User: The target is a cupin type-2 domain-containing protein from unclassified Betaproteobacteria.

Target sequence: MAKIVNTYDVPRLYSQNDGRFRYEAVKENVLGLKNICGEIVVYPPGSSGASHKHIGTEHLFYITEGRGTIYIDDQPQEVKAGDFIAVFDGERHWFKNHTQETFAFLELFAPVKYQSIWDNPDLK

Starting nanobody, numbered sequentially rather than by an antibody scheme: EVQLQASGGGLVQAGGSLRLSCAASRSISNFHLSGWYRQAPGKQRELVASINDYGIAVYPDSVKGRFAISRDNAENTVYLQMNSLKPEDTAVYYCNTFGRRHKLFWGQGTQVTVSS

Predicted structure:
Amino acid sequence: MAKIVNTYDVPRLYSQNDGRFRYEAVKENVLGLKNICGEIVVYPPGSSGASHKHIGTEHLFYITEGRGTIYIDDQPQEVKAGDFIAVFDGERHWFKNHTQETFAFLELFAPVKYQSIWDNPDLK
Amino acid sequence: EVQLQASGGGLVQAGGSLRLSCAASRSISNFHLSGWYRQAPGKQRELVASINDYGIAVYPDSVKGRFAISRDNAENTVYLQMNSLKPEDTAVYYCNTFGRRHKLFWGQGTQVTVSS
Repeated sequence: MAKIVNTYDVPRLYSQNDGRFRYEAVKENVLGLKNICGEIVVYPPGSSGASHKHIGTEHLFYITEGRGTIYIDDQPQEVKAGDFIAVFDGERHWFKNHTQETFAFLELFAPVKYQSIWDNPDLK
Repeated sequence: EVQLQASGGGLVQAGGSLRLSCAASRSISNFHLSGWYRQAPGKQRELVASINDYGIAVYPDSVKGRFAISRDNAENTVYLQMNSLKPEDTAVYYCNTFGRRHKLFWGQGTQVTVSS
């Protein structure tokens, strides 16, 4: 049966080290989806994520707000609201918000059973 | 809309202290992340402290242990206590906050000058 959830009715979760926050809306216990998971992630000005890769899944990103940089296997690419980004199995990636505005995106993974490998586990 | 007023800057000798204030035009109980940033001439604006709606603060290593961010919902104000100031802390300091639906608001800057 179809389910509808607004992003802002989902609990806001904070990263421990950098002020990033997320809304884990695309989960089985929220939307009942078994094969797709994901979240909205918000990057405050100047924040960055940690480099990582996923084994056994593909990532789709859609930039919902602002501008930022994605690093794919350490190569930078500028992205902005309206961009779709595919990151394939095994590609390292991370984002940086170099701007003084909000940078935010939807990220989705399929399939949901996968392994994450972080370059620095202390920064994930 | 939310208006933020940053104040409390000034000239201080190295080793001294200042407290910056960021006063909001409406209740800060609806704000979920507030921050202080600084910008020195020729440099990018950088985070010096943030505090979320659970009261958890984040600091970069350059100010950790010297700066403390806090919020006072009754005064609608976010504070930055700056202790053990160094000449390299000289910058214009700006506050910001995320309101509902993660809308970001910035205040005007306040100058901090630390003399040796």

Reply: All structures and outcomes discussed here are a model's predictions, unverified by measurement.

User: What does L33R in the binder's CDR1 do?

Reply: It scores far below the starting design. L33 rests against the target's G19, F21 and P44, whereas the variant cannot be placed reliably. A long, charged side chain probably suits this nonpolar patch poorly.

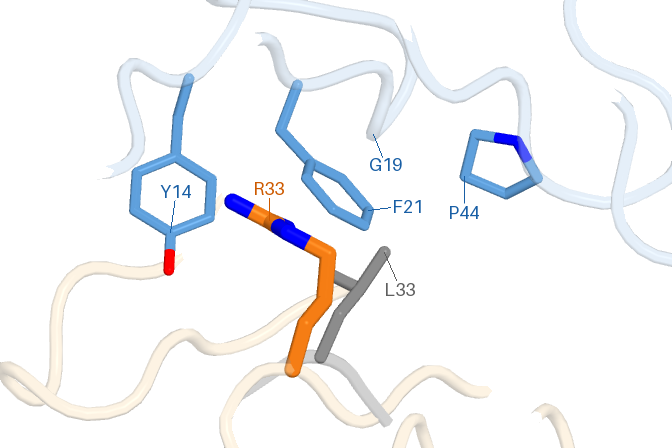
L33R near target Y14, G19, F21 and P44, with the old side chain gray, the new one orange and target residues blue. The close-ups each come from a single predicted structure, whose polar contacts are dashed; the text follows the consensus of the predictions, so the two can differ.

User: And Y54V, in CDR2?

Reply: Predicted affinity is about the same. Valine gives up the tyrosine's steady contact with target Y14, suggesting that this contact contributes little.

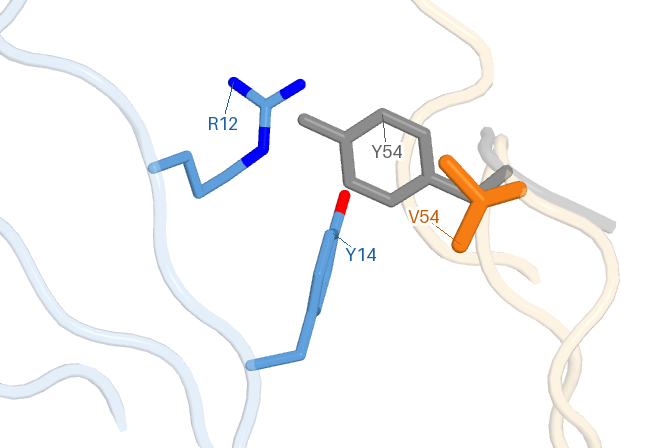
Y54V beside target R12 and Y14.

User: How does R101K in CDR3 fare?

Reply: It scores level with the baseline, still the starting design. Lysine keeps the positive charge and lies against target Y8, as arginine does.

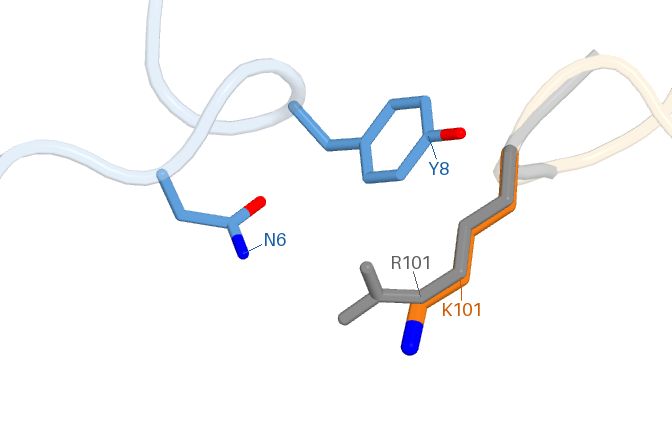
R101K with target N6 and Y8.

User: What about N52Q/V58H/N96F, across CDR2 and CDR3?

Reply: The combination is computed to be very unfavorable. In the baseline, N52 meets target Y14, V58 meets target N17, and N96 grazes target P45. All three side chains grow, so crowding is possible, but no dependable complex emerges and no single change can be blamed.

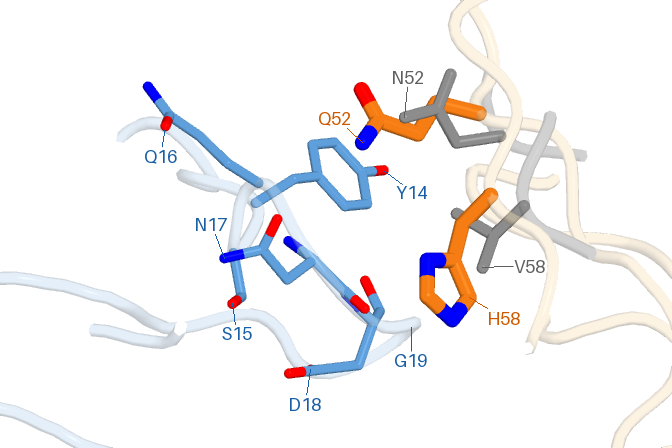
V58H and N52Q along target Y14 to G19.

User: What happens with Y54F?

Reply: The modelled interaction is essentially unchanged. The ring still leans on target Y14, so the lost hydroxyl appears dispensable.

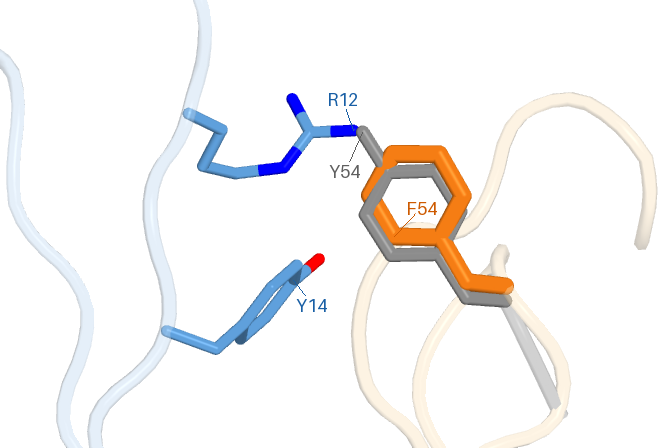
Y54F beside target R12 and Y14.

User: And F98I, in CDR3?

Reply: Predicted affinity is higher, and this design becomes the baseline. Phenylalanine touches target F21, P44, P45 and T102, while isoleucine keeps only P44. Binder H102 trades its hydrogen bond to target Y8 for one to Y23 and settles against target Y23 and E65, while binder L33 leaves target F21. The smaller hydrophobic residue may let CDR3 seat better.

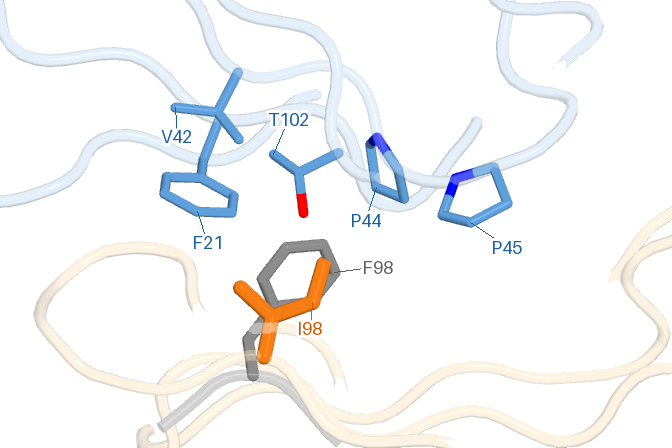
F98I among target F21, V42, P44, P45 and T102.

User: What does adding S50D/Y54F/N96G do?

Reply: The design scores far below the baseline and has no reliable binding arrangement. Beforehand, binder S50 and N96 only brush target G19 and P45, respectively. Since Y54F alone was neutral earlier, suspicion falls on the new CDR2 charge or the flexible CDR3 glycine.

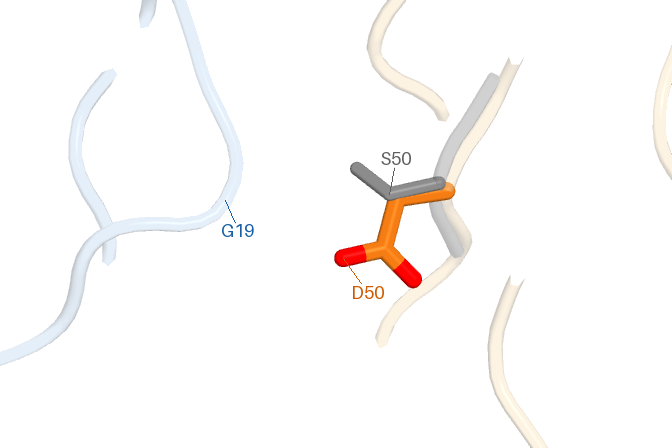
S50D near target G19, overlaid on the earlier design's pose.

User: How about L33R/D53A/I98T?

Reply: The modelled interaction gets much weaker, leaving the binder's placement uncertain. The changes remove two hydrophobic side chains from target P44, along with D53's salt bridge to target R12 and hydrogen bond to target Y14. L33R might suffice, given its earlier result.

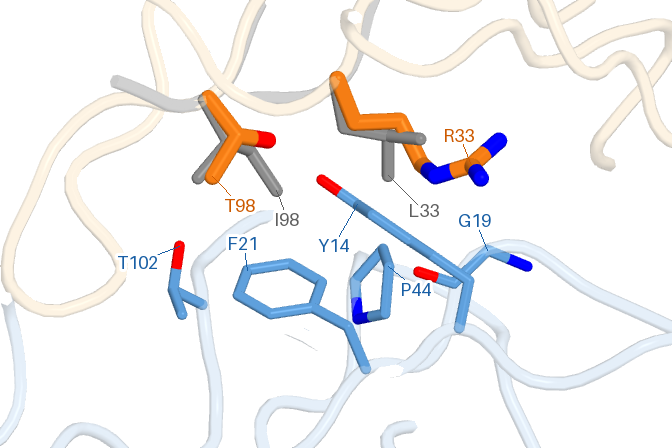
L33R and I98T near target Y14, G19, F21, P44 and T102, overlaid on the earlier design's pose.

User: What comes of H102F in CDR3?

Reply: Predicted affinity is lower. Phenylalanine stays among target Y8, F21, Y23 and V42 and reaches I40 and A104, but loses histidine's hydrogen bonds to target Y23 and E65. Extra nonpolar contact apparently cannot replace them.

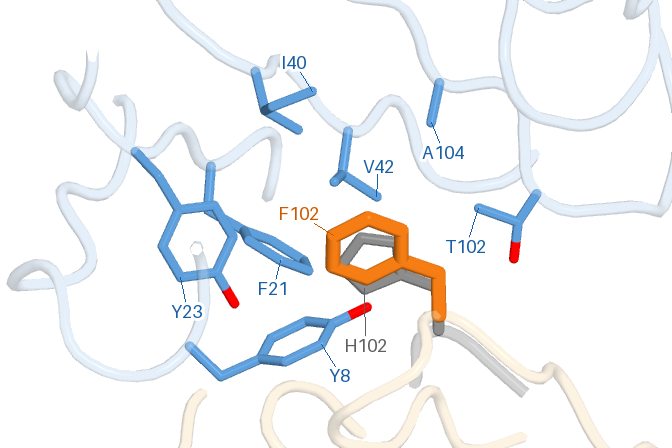
H102F among target Y8, F21, Y23, I40, V42, T102 and A104.

User: And L33Q?

Reply: It is computed to be strongly unfavorable. Leucine's fit against target G19 and P44 gives way to an unresolved complex. Glutamine is uncharged, so polarity alone may be enough to disrupt this spot.

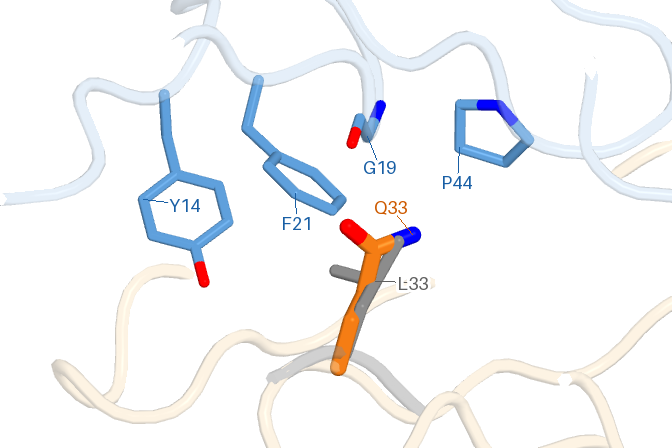
L33Q near target Y14, G19, F21 and P44, overlaid on the earlier design's pose.

User: What does N52E do in CDR2?

Reply: It scores about the same and is not kept. Either residue lies against target Y14, while binder V58 gains target Q16 and loses D18. The position seems to tolerate extra length and a negative charge.

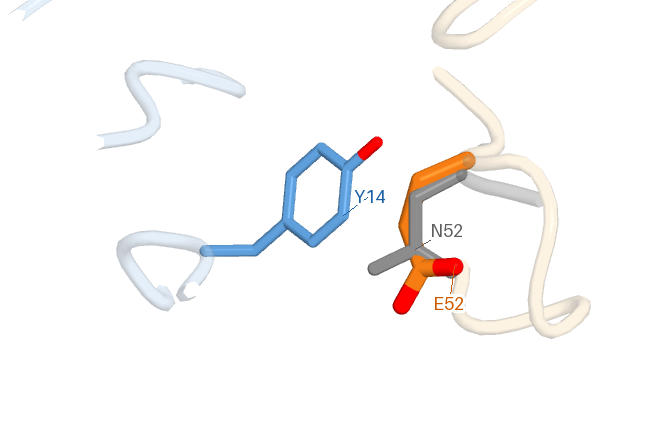
N52E beside target Y14.

User: How does L33V/S50H/R100S fare, with a change in each CDR?

Reply: Predicted affinity holds steady, so the baseline stays. V33 keeps target P44 and exchanges G19 for Y14 and F21. H50 meets target G19 and P44 and hydrogen-bonds to the P45 backbone, while S100 loses arginine's contact with target Y8. Gains and losses may cancel.

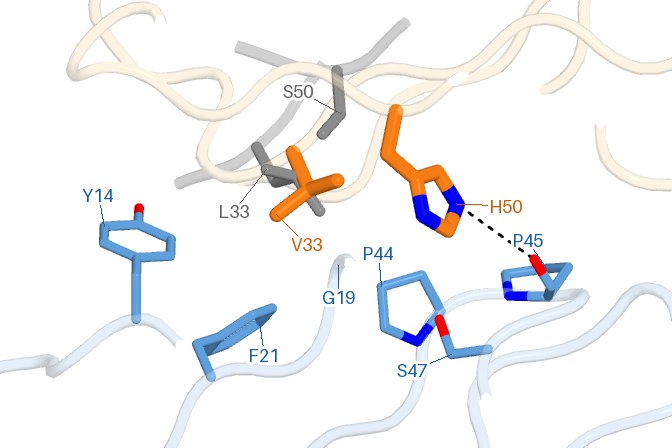
L33V and S50H with target Y14, G19, F21, P44, P45 and S47.

User: What about L104F in CDR3?

Reply: The modelled interaction gets far weaker. Leucine sits on target P45, and a rigid aromatic ring may be too bulky there, though the variant yields no trustworthy structure to check.

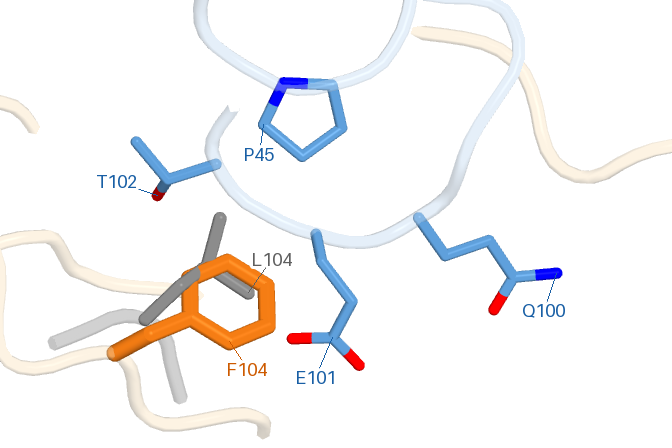
L104F near target P45, Q100, E101 and T102.

User: And R101L?

Reply: This design scores below the baseline. Leucine still touches target Y8, so the contacts do not explain the drop. Given that lysine was tolerated, positive charge or a long, polar side chain may matter.

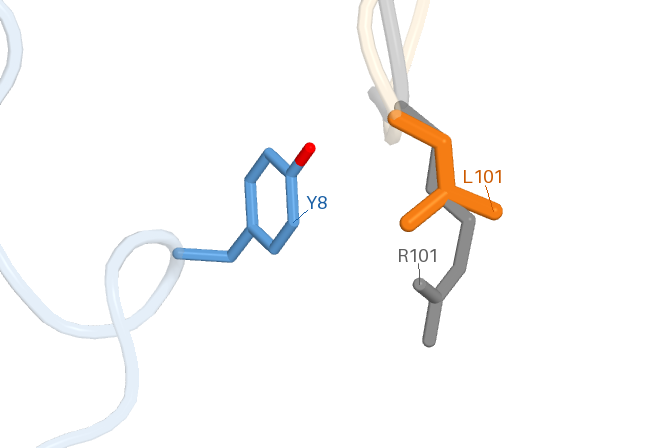
R101L beside target Y8.

User: What happens with I56E in CDR2?

Reply: The change is computed to be favorable and joins F98I in the baseline. Isoleucine has no lasting contact with the target, and glutamate only grazes target Y14, which explains little. A charged residue may simply suit the interface's edge better.

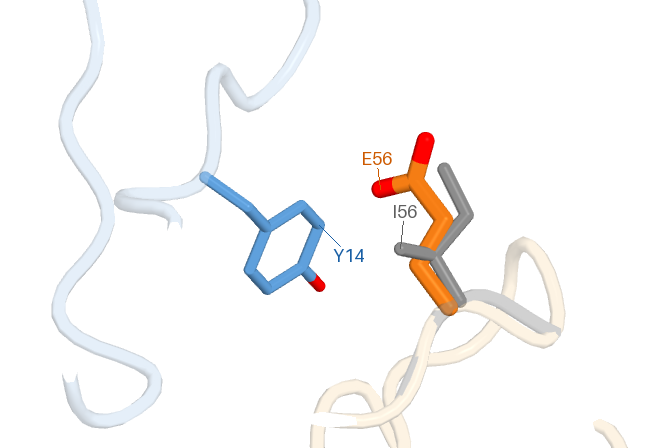
I56E near target Y14.

User: How about H32L/G99D/L104V, across CDR1 and CDR3?

Reply: It scores above the baseline and replaces it. L32 loses histidine's hydrogen bond to target R12 but still rests there, keeps its backbone hydrogen bond to target Y14, and reaches target F21. V104 adds target T102 to P45 and E101, and binder H102 also settles against T102. Position 99 makes no steady contact either way. Closer nonpolar fit may help, but no change can be credited individually.

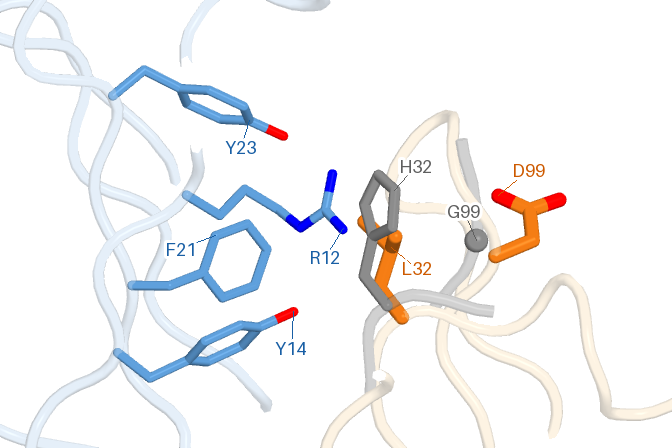
H32L and G99D with target R12, Y14, F21 and Y23.

User: What does I98E do?

Reply: Predicted affinity is much lower. Glutamate touches target F21 instead of P44, and binder V104 loses target E101 and T102. Burying a charge in this nonpolar patch is probably costly and may displace the loop.

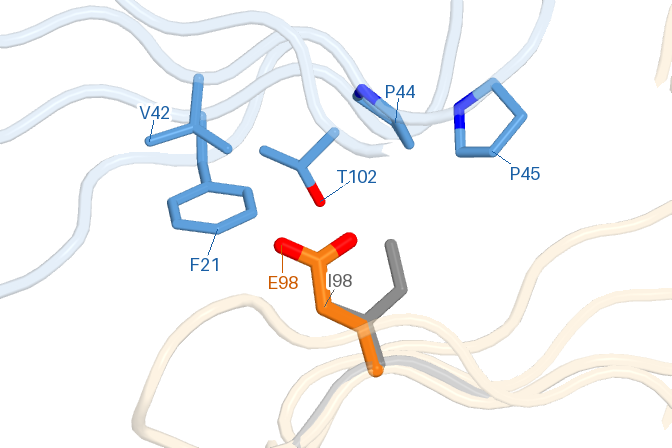
I98E among target F21, V42, P44, P45 and T102.

User: And D53Y, in CDR2?

Reply: The modelled interaction hardly shifts, and the change is not kept. Tyrosine merely skims target Y14, giving up aspartate's hydrogen bond there and its salt bridge to target R12. Those bonds may barely repay the cost of shedding water.

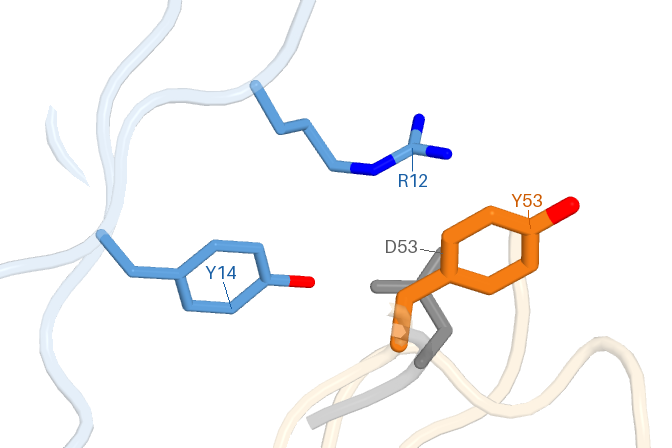
D53Y beside target R12 and Y14.

User: Which design is best overall?

Reply: The one carrying H32L/I56E/F98I/G99D/L104V, which scores far above the start and has a confidently predicted interface.

Its sequence: EVQLQASGGGLVQAGGSLRLSCAASRSISNFLLSGWYRQAPGKQRELVASINDYGEAVYPDSVKGRFAISRDNAENTVYLQMNSLKPEDTAVYYCNTIDRRHKVFWGQGTQVTVSS

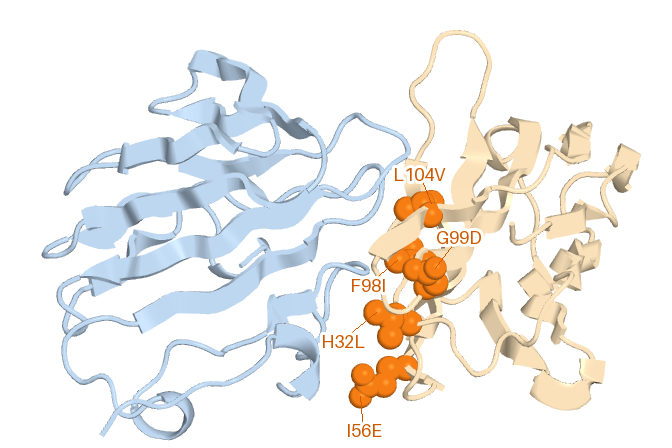
The final complex, with the target pale blue, the binder pale orange and side chains that differ from the start as orange spheres.

User: What does this target want from a binder?

Reply: The predictions favor modest-sized hydrophobic side chains at binder positions 33, 98 and 104, covering target P44, P45 and their neighbors. Leucine at 32 reaches target F21, though it and V104 are supported only in combination. At binder 102, they favor histidine, which fits among the target's aromatic rings while hydrogen-bonding to its Y23 and E65. The binder's framework residues Y37, R45 and W106 engage target P45 and Q100, but no design varies them.

Around this core, the predictions prefer arginine or lysine to leucine at binder 101, and glutamate to isoleucine at 56, while 52, 53 and 54 tolerate the single changes tried. They argue against polar or charged residues at 33, a negative charge at 98, and phenylalanine at 102 or 104.